# Mutations in a minibinder against an Aestuariispira ACT domain protein

The target is an ACT domain-containing protein from Aestuariispira, and the sequence used may be a single domain of it. Its binding site runs from a helix, through a loop, onto a β-strand and the neighboring sheet.

Target sequence: MACFSVHAKSDPGSLPRVLEPFAKRGLVPAQVHVTRDRDDNGLLQIDLQMADMDLDTATTIGRSLNQIFGIQSVLVSEKVTG

Starting minibinder, 88 residues: SNAVLAALKQQVGEMPESVREAKKHPPEEAKQHIRDKKNTLVSLLDKLARRNDVTGADKEEIRRLKADLRRQMEEGLREIEAADRASQ

The predicted pose of the binder on its target:
């Protein structure tokens, strides 16, 4: 399972922009969790989990996400069941 | 080998492209975006450095990454300002 941890500016367009690269690839996340940070100006924390995605594909998507304006960081990881 | 460290290192290396993308936006917004990326990545690196499973070598790598990130941000801010002045 591939996991994406995204920090983004709290802007109405941020969540749609994060989802679009997945939609373009015909991919539906297994889980999407969005938490709005209540601090000054607000940050969005967007966590996505993808079933059956290889690490190379996840890394490619992560690089695309990192170049979106308003995205501050993207961490991609893999949960491996042994 | 720390997978979170490797991922953060890759994002520090992508700062020049982030600066190029930011230049497509109004100068003050572009500069703030680059500052925000630097601050968030520094915060994540600092959190990583405090983990009890992080080696001394990893901590040294984290220090180098933070220094590099700050230099890249400063250069990026100068590039954005120079582009703005050129369009005046």
């Amino acid at each position: 399972m591939a996991c994406f941890s995204v920090h983004a500016k709290s802007d109405p367009g941020s969540l749609p922009r994060v989802l679009e690269p997945f939609a373009k690839r015909g991919l539906v996340p297994a889980q999407v969790h969005v938490t709005r940070d209540r601090d000054d100006n607000g940050l969005l924390q967007i966590d996505l989990q993808m079933a059956d995605m290889d690490l190379d594909t996840a890394t490619t998507i992560g690089r695309s996400l990192n170049q979106i304006f308003g995205i501050q960081s993207v961490l991609v990881s893999e949960k491996v069941t042994g | 080998s720390n997978a979170v460290l490797a991922a953060l290192k890759q994002q520090v290396g992508e700062m020049p492209e982030s600066v190029r993308e930011a230049k497509k936006h109004p100068p003050e917004e572009a500069k703030q975006h680059i500052r925000d990326k630097k601050n968030t990545l520094v915060s994540l690196l600092d959190k990583l450095a405090r983990r009890n499973d992080v080696t001394g070598a990893d901590k040294e790598e984290i220090r180098r990454l933070k220094a590099d990130l700050r230099r890249q941000m400063e250069e990026g801010l100068r590039e954005i300002e120079a582009a703005d002045r050129a369009s005046q």

All structures are computed, and every statement about binding is a prediction drawn from those models rather than a measurement.

In the starting design, binder helix 1 lies against Asn66 and Gln67 of the target helix and Ser73 to Leu75 of its strand. Binder helix 2 meets the target's Asn66, Phe69 to Gln72, and His7. Each mutant is made from and compared with the parent sequence, meaning the best design up to that point.

## Helix 2 at the target loop

With tryptophan in place of His33, in binder helix 2, predicted affinity increases. The histidine packs against target Phe69 and Gly70 and hydrogen-bonds to the Gly70 backbone. Tryptophan keeps that packing, extends it to Gln67 and Ile68, and bonds to the Ile71 backbone instead. The larger indole ring probably covers more of the loop while still offering an NH donor. This mutation enters the parent sequence.

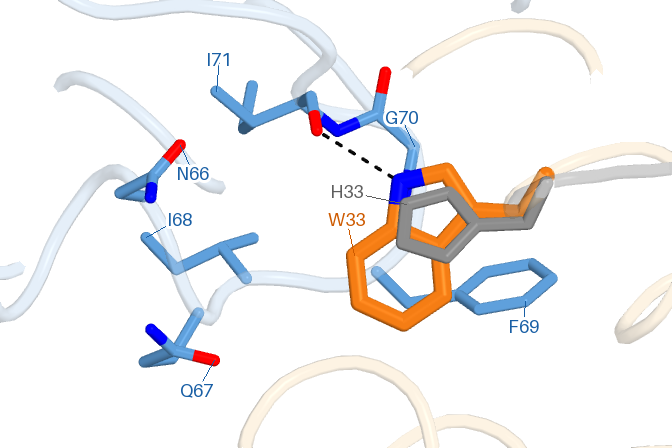
Tryptophan in place of His33 beside target Asn66 to Ile71, with the old side chain gray, the new one orange and target residues blue. Dashes in these pictures mark polar contacts in a single prediction; the text counts only contacts that most of the models share.

Valine in place of Lys37, a turn further along helix 2, makes predicted affinity much lower. The lysine hydrogen-bonds to the backbones of target Asn66 and Ile71 and to the Asn66 side chain, and it packs against Gln72. Valine, short and without a side-chain donor, only grazes Ile71 and Gln72. Binder Ser18 also loses its hydrogen bonds to target Gln67. New packing between binder Leu44 and target His7 evidently cannot compensate, and Lys37 stays.

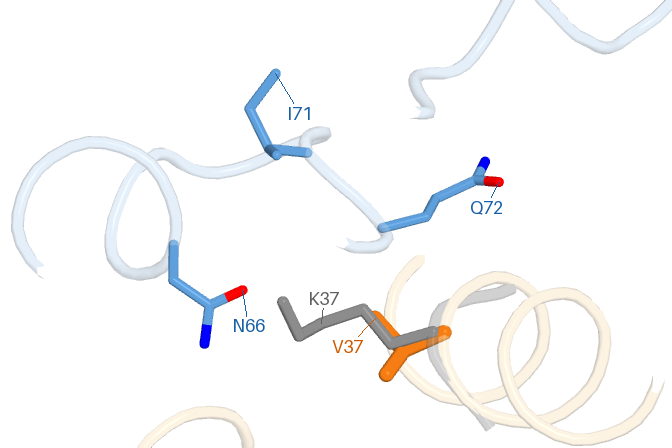
Valine in place of Lys37, with target Asn66, Ile71 and Gln72.

When arginine stands in place of Trp33, predicted affinity decreases sharply. The model cannot place this mutant reliably, so its contacts are unknown. A flexible, charged side chain may be a poor substitute for a broad ring lying over target Gln67 to Gly70. The parent sequence keeps tryptophan.

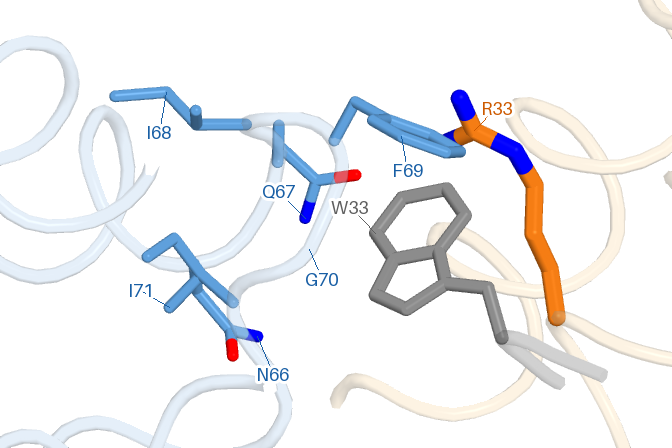
Arginine in place of Trp33, with target Asn66 to Ile71.

## Along helix 1

Isoleucine in place of Leu8 leaves predicted affinity about the same. The leucine packs against Leu75 on the target strand, whereas its β-branched isomer makes only glancing contact. Close packing from this position seems dispensable, at least with another hydrophobic residue present. Leu8 is retained.

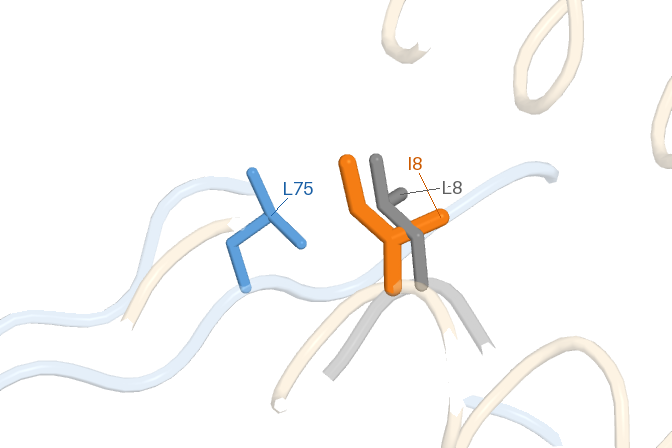
Isoleucine in place of Leu8, with target Leu75.

Predicted affinity with arginine in place of Gln10 is essentially unchanged. The glutamine brushes target Arg63, and the arginine brushes Thr59 instead. Neither engages the target firmly here, which may be why the added charge matters little. The mutation is not kept.

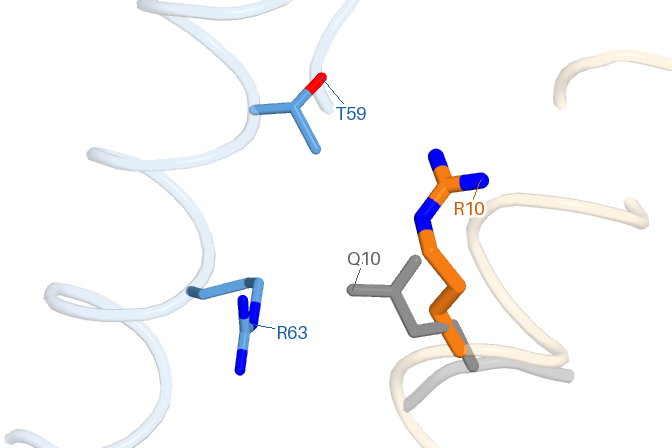
Arginine in place of Gln10, with target Thr59 and Arg63.

Serine in place of Glu21, late in helix 1, also yields similar predicted affinity. The glutamate lies just within reach of target Gln67, while the serine hydrogen-bonds to that residue's backbone. An exposed hydrogen bond can gain little over the bonds to water that it replaces, which may apply here. Glu21 remains.

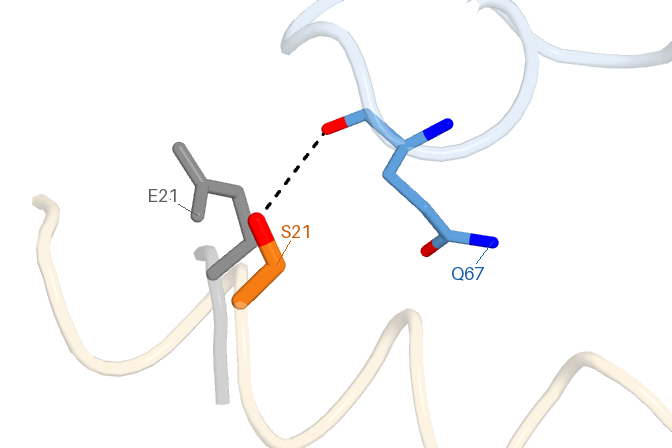
Serine in place of Glu21, with target Gln67.

## Helix 2 beside Phe69 and Gln72

With glutamate in place of Ala30, predicted affinity is far lower. Both side chains make only marginal contact with target Phe69. Elsewhere, binder Glu29 begins to pack on Phe69 and binder Gln11 loses its packing on Ser73. These small shifts do not explain so large a loss, although a bulkier, charged group may be hard to accommodate near the aromatic ring. Alanine is kept.

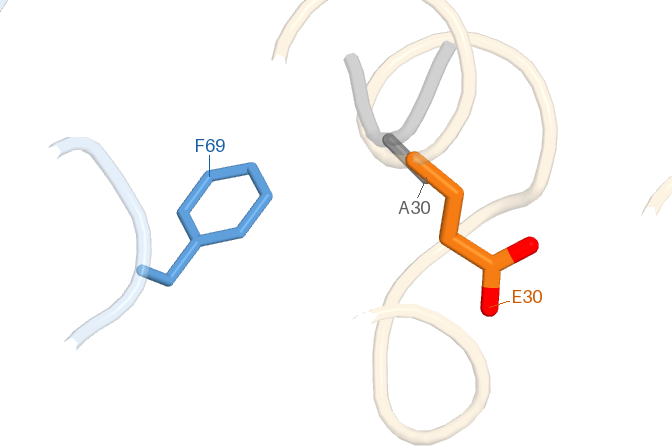
Glutamate in place of Ala30, with target Phe69.

For glycine in place of Asp36, predicted affinity hardly moves. The aspartate packs against target Gln72, and glycine, with no side chain, leaves only a trace of that contact. The packing therefore appears to contribute little, and the parent sequence stands.

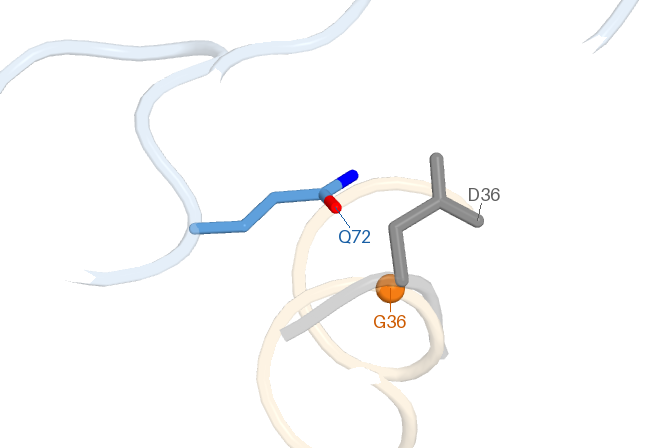
Glycine in place of Asp36, with target Gln72.

Tyrosine in place of Trp33 lowers predicted affinity. It preserves the packing on target Phe69 and Gly70 and the hydrogen bond to the Ile71 backbone, but loses the packing on Gln67 and Ile68. Binder Ser18 loses its bonds to Gln67 as well. Histidine and tyrosine both cover less of the loop than tryptophan and both fare worse, suggesting that the breadth of the fused ring matters. Trp33 stays.

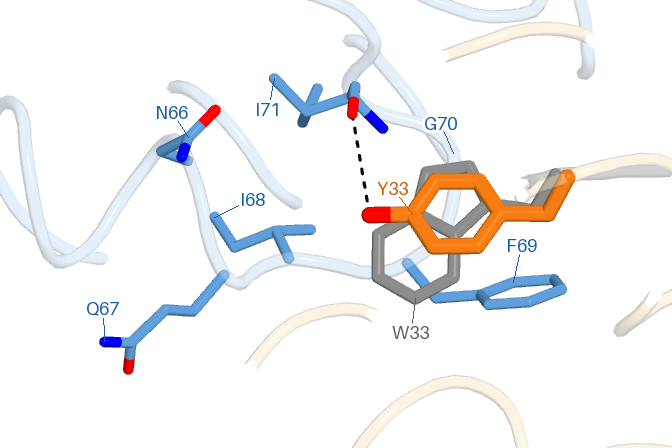
Tyrosine in place of Trp33, with target Asn66 to Ile71.

## Helix 1 near the target strand

Leucine in place of Gln10 has no appreciable effect on predicted affinity. The faint contact with target Arg63 disappears, leucine finds no lasting partner, and binder Gln11 stops packing on Ser73. Position 10 thus seems to accept neutral polar, charged and hydrophobic side chains alike. Glutamine is retained.

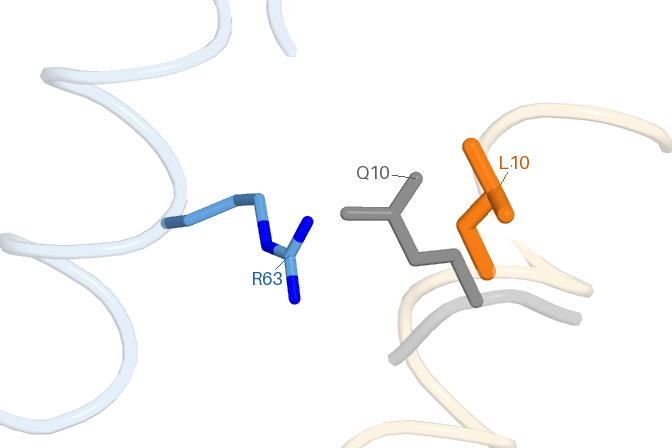
Leucine in place of Gln10, with target Arg63.

With histidine in place of Gln11, predicted affinity decreases. The glutamine packs against target Asn66, Ser73 and Val74 and hydrogen-bonds to the Val74 backbone. Histidine maintains both interactions with Val74 but loses Asn66 and Ser73. Its stiffer ring apparently cannot span the target's helix and strand as the flexible amide side chain does. The mutation is dropped.

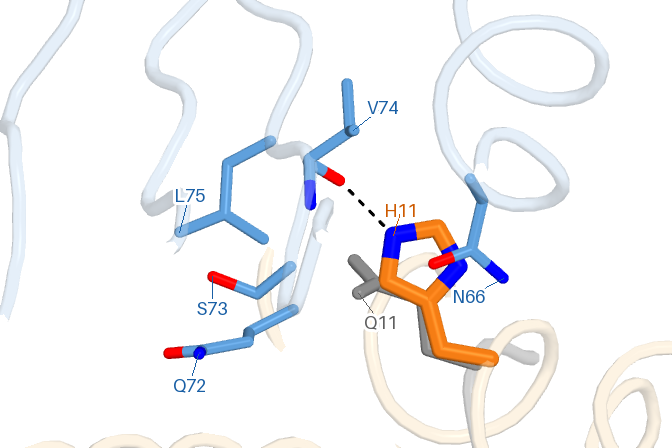
Histidine in place of Gln11, with target Asn66 and Gln72 to Leu75.

When glutamine is put in place of Ala7, predicted affinity is higher. The alanine scarcely reaches target Leu75. Glutamine packs against Leu75 and Val76 and hydrogen-bonds to the Val76 backbone, and binder Val4 now packs on Leu75 too. An amide suits the edge of a strand, where backbone groups are free to pair. These gains seem to outweigh the packing that binder Gln11 loses on Ser73 and Val74. Gln7 joins Trp33 in the parent sequence.

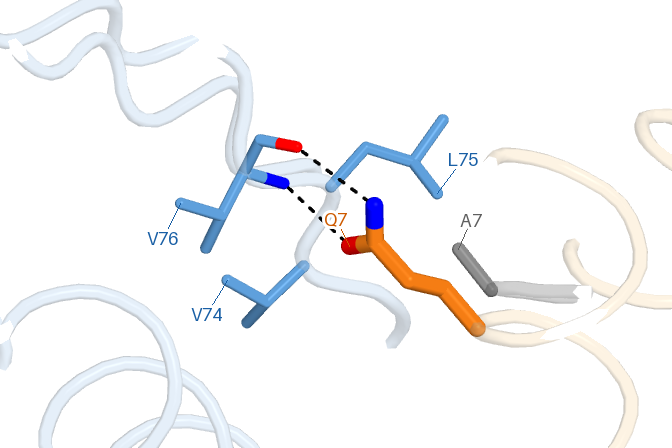
Glutamine in place of Ala7, with target Val74, Leu75 and Val76.

## Across both helices and their connecting loop

Asparagine in place of His25, in the binder loop between the helices, gives comparable predicted affinity. Both residues pack against target Phe69, so this contact does not appear to need a ring. His25 remains.

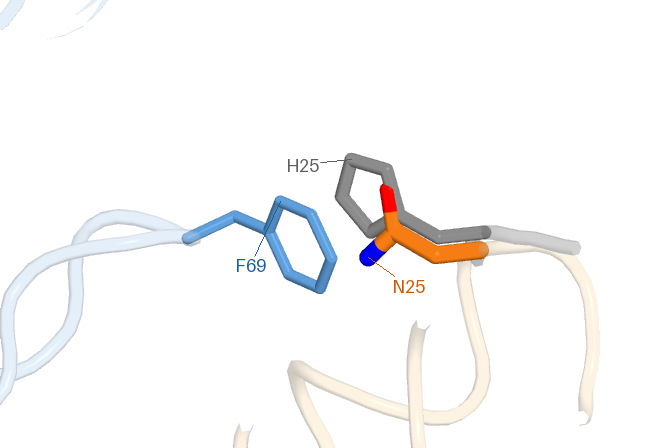
Asparagine in place of His25, with target Phe69.

With leucine in place of Glu17, in helix 1, predicted affinity holds steady. The glutamate packs against target Gln67, which leucine only skims, and binder Glu14 loses its hydrogen bond to Asn66. Neither interaction seems decisive, and the parent sequence is unchanged.

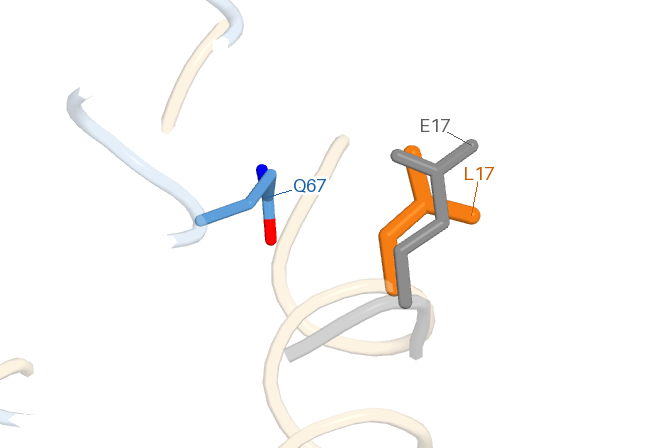
Leucine in place of Glu17, with target Gln67.

Predicted affinity for tryptophan in place of Gln7 is lower. The indole packs against target Thr59, Gly62 and Val76, giving up the packing on Leu75 and the hydrogen bond to the Val76 backbone. Binder Val4 also leaves Leu75, although Gln11 regains Ser73 and Val74. Neither alanine nor tryptophan makes the backbone bond, so glutamine's advantage probably lies in pairing with the strand and packing on Leu75 rather than in bulk. Gln7 is kept.

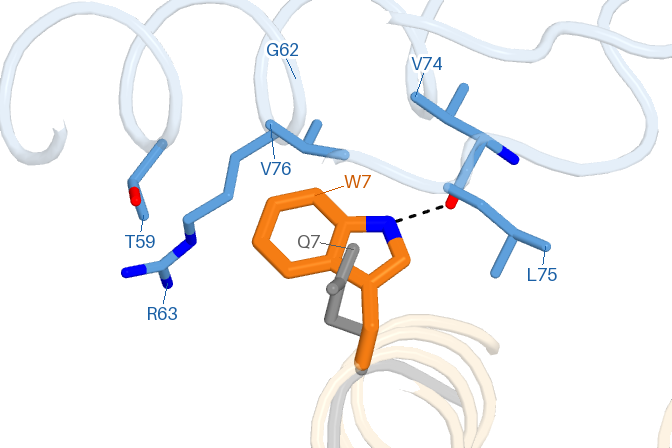
Tryptophan in place of Gln7, with target Thr59, Gly62, Arg63 and Val74 to Val76.

Arginine in place of Lys9, in helix 1, leaves predicted affinity much as it is. Neither side chain has a persistent contact with the target, and the positive charge is conserved. Lysine stays.

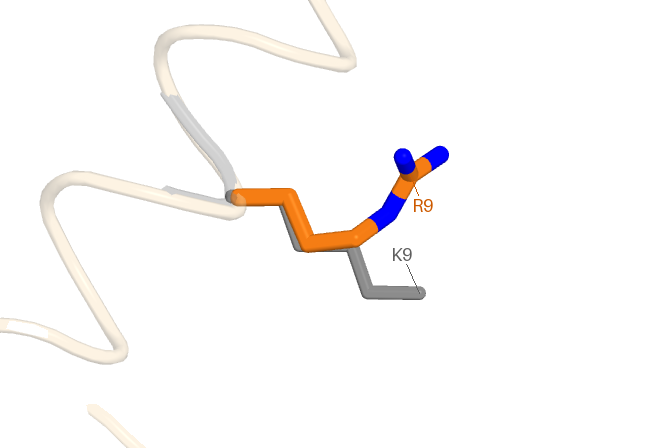
Arginine in place of Lys9, with no target residue close enough to be drawn.

With asparagine in place of Lys37, in helix 2, predicted affinity decreases steeply. The lysine's hydrogen bonds to target Asn66 and Ile71 vanish, as does its packing on Gln72, and the new residue bonds only to Gln72, through its own backbone. Binder Ser18 and Trp33 both lose their hold on Gln67. Since polar asparagine and nonpolar valine both fare poorly, the site probably needs lysine's reach and its charged amino group. Lys37 is retained.

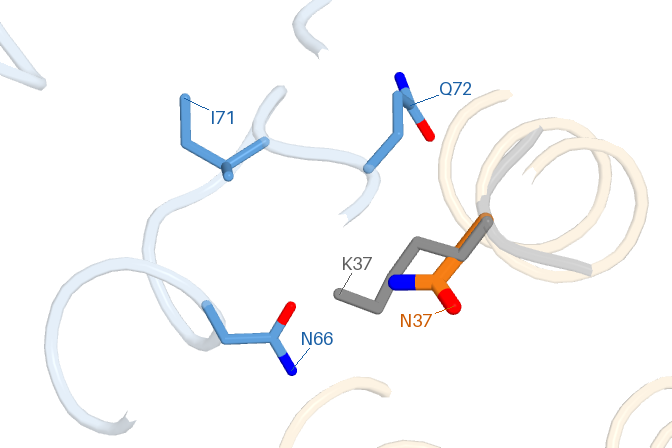
Asparagine in place of Lys37, with target Asn66, Ile71 and Gln72.

## The complete interface

The best design carries tryptophan in place of His33 and glutamine in place of Ala7. Its predicted affinity is much higher than that of the starting design, and its interface is modeled with confidence. In this model, binder Glu14 also forms a salt bridge with target Arg63, against which Gln10 packs.

Final sequence: SNAVLAQLKQQVGEMPESVREAKKHPPEEAKQWIRDKKNTLVSLLDKLARRNDVTGADKEEIRRLKADLRRQMEEGLREIEAADRASQ

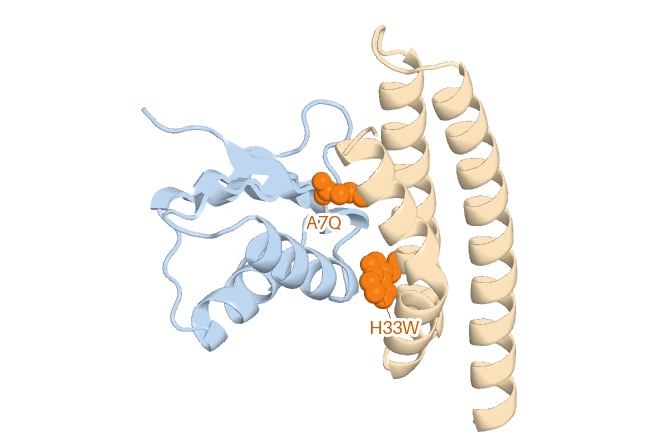
The whole final complex, with the target pale blue, the binder pale orange and the side chains that differ from the start as orange spheres.

## What the target wants from a binder

At the target loop, the predictions favor a broad aromatic ring with a hydrogen-bond donor, supplied by binder Trp33, next to a long, positively charged side chain, Lys37, that reaches the backbones of target Asn66 and Ile71. Along the strand, they favor flexible amides at binder positions 7 and 11, which pair with the backbones of target Val76 and Val74. Binder Val4 and Leu8 add hydrophobic contact with target Leu75. The bonds from binder Ser18 to target Gln67 disappear in several mutants with lower predicted affinity and may be worth preserving, though no mutation tests them alone.

The predictions disfavor smaller rings or arginine at binder position 33, short side chains at 37, and the rings tried at 7 and 11. They also disfavor glutamate in place of Ala30, for reasons the contacts leave unclear. Binder positions 8, 9, 10, 17, 21, 25 and 36 tolerate the mutations tried, with no clear gain in predicted affinity.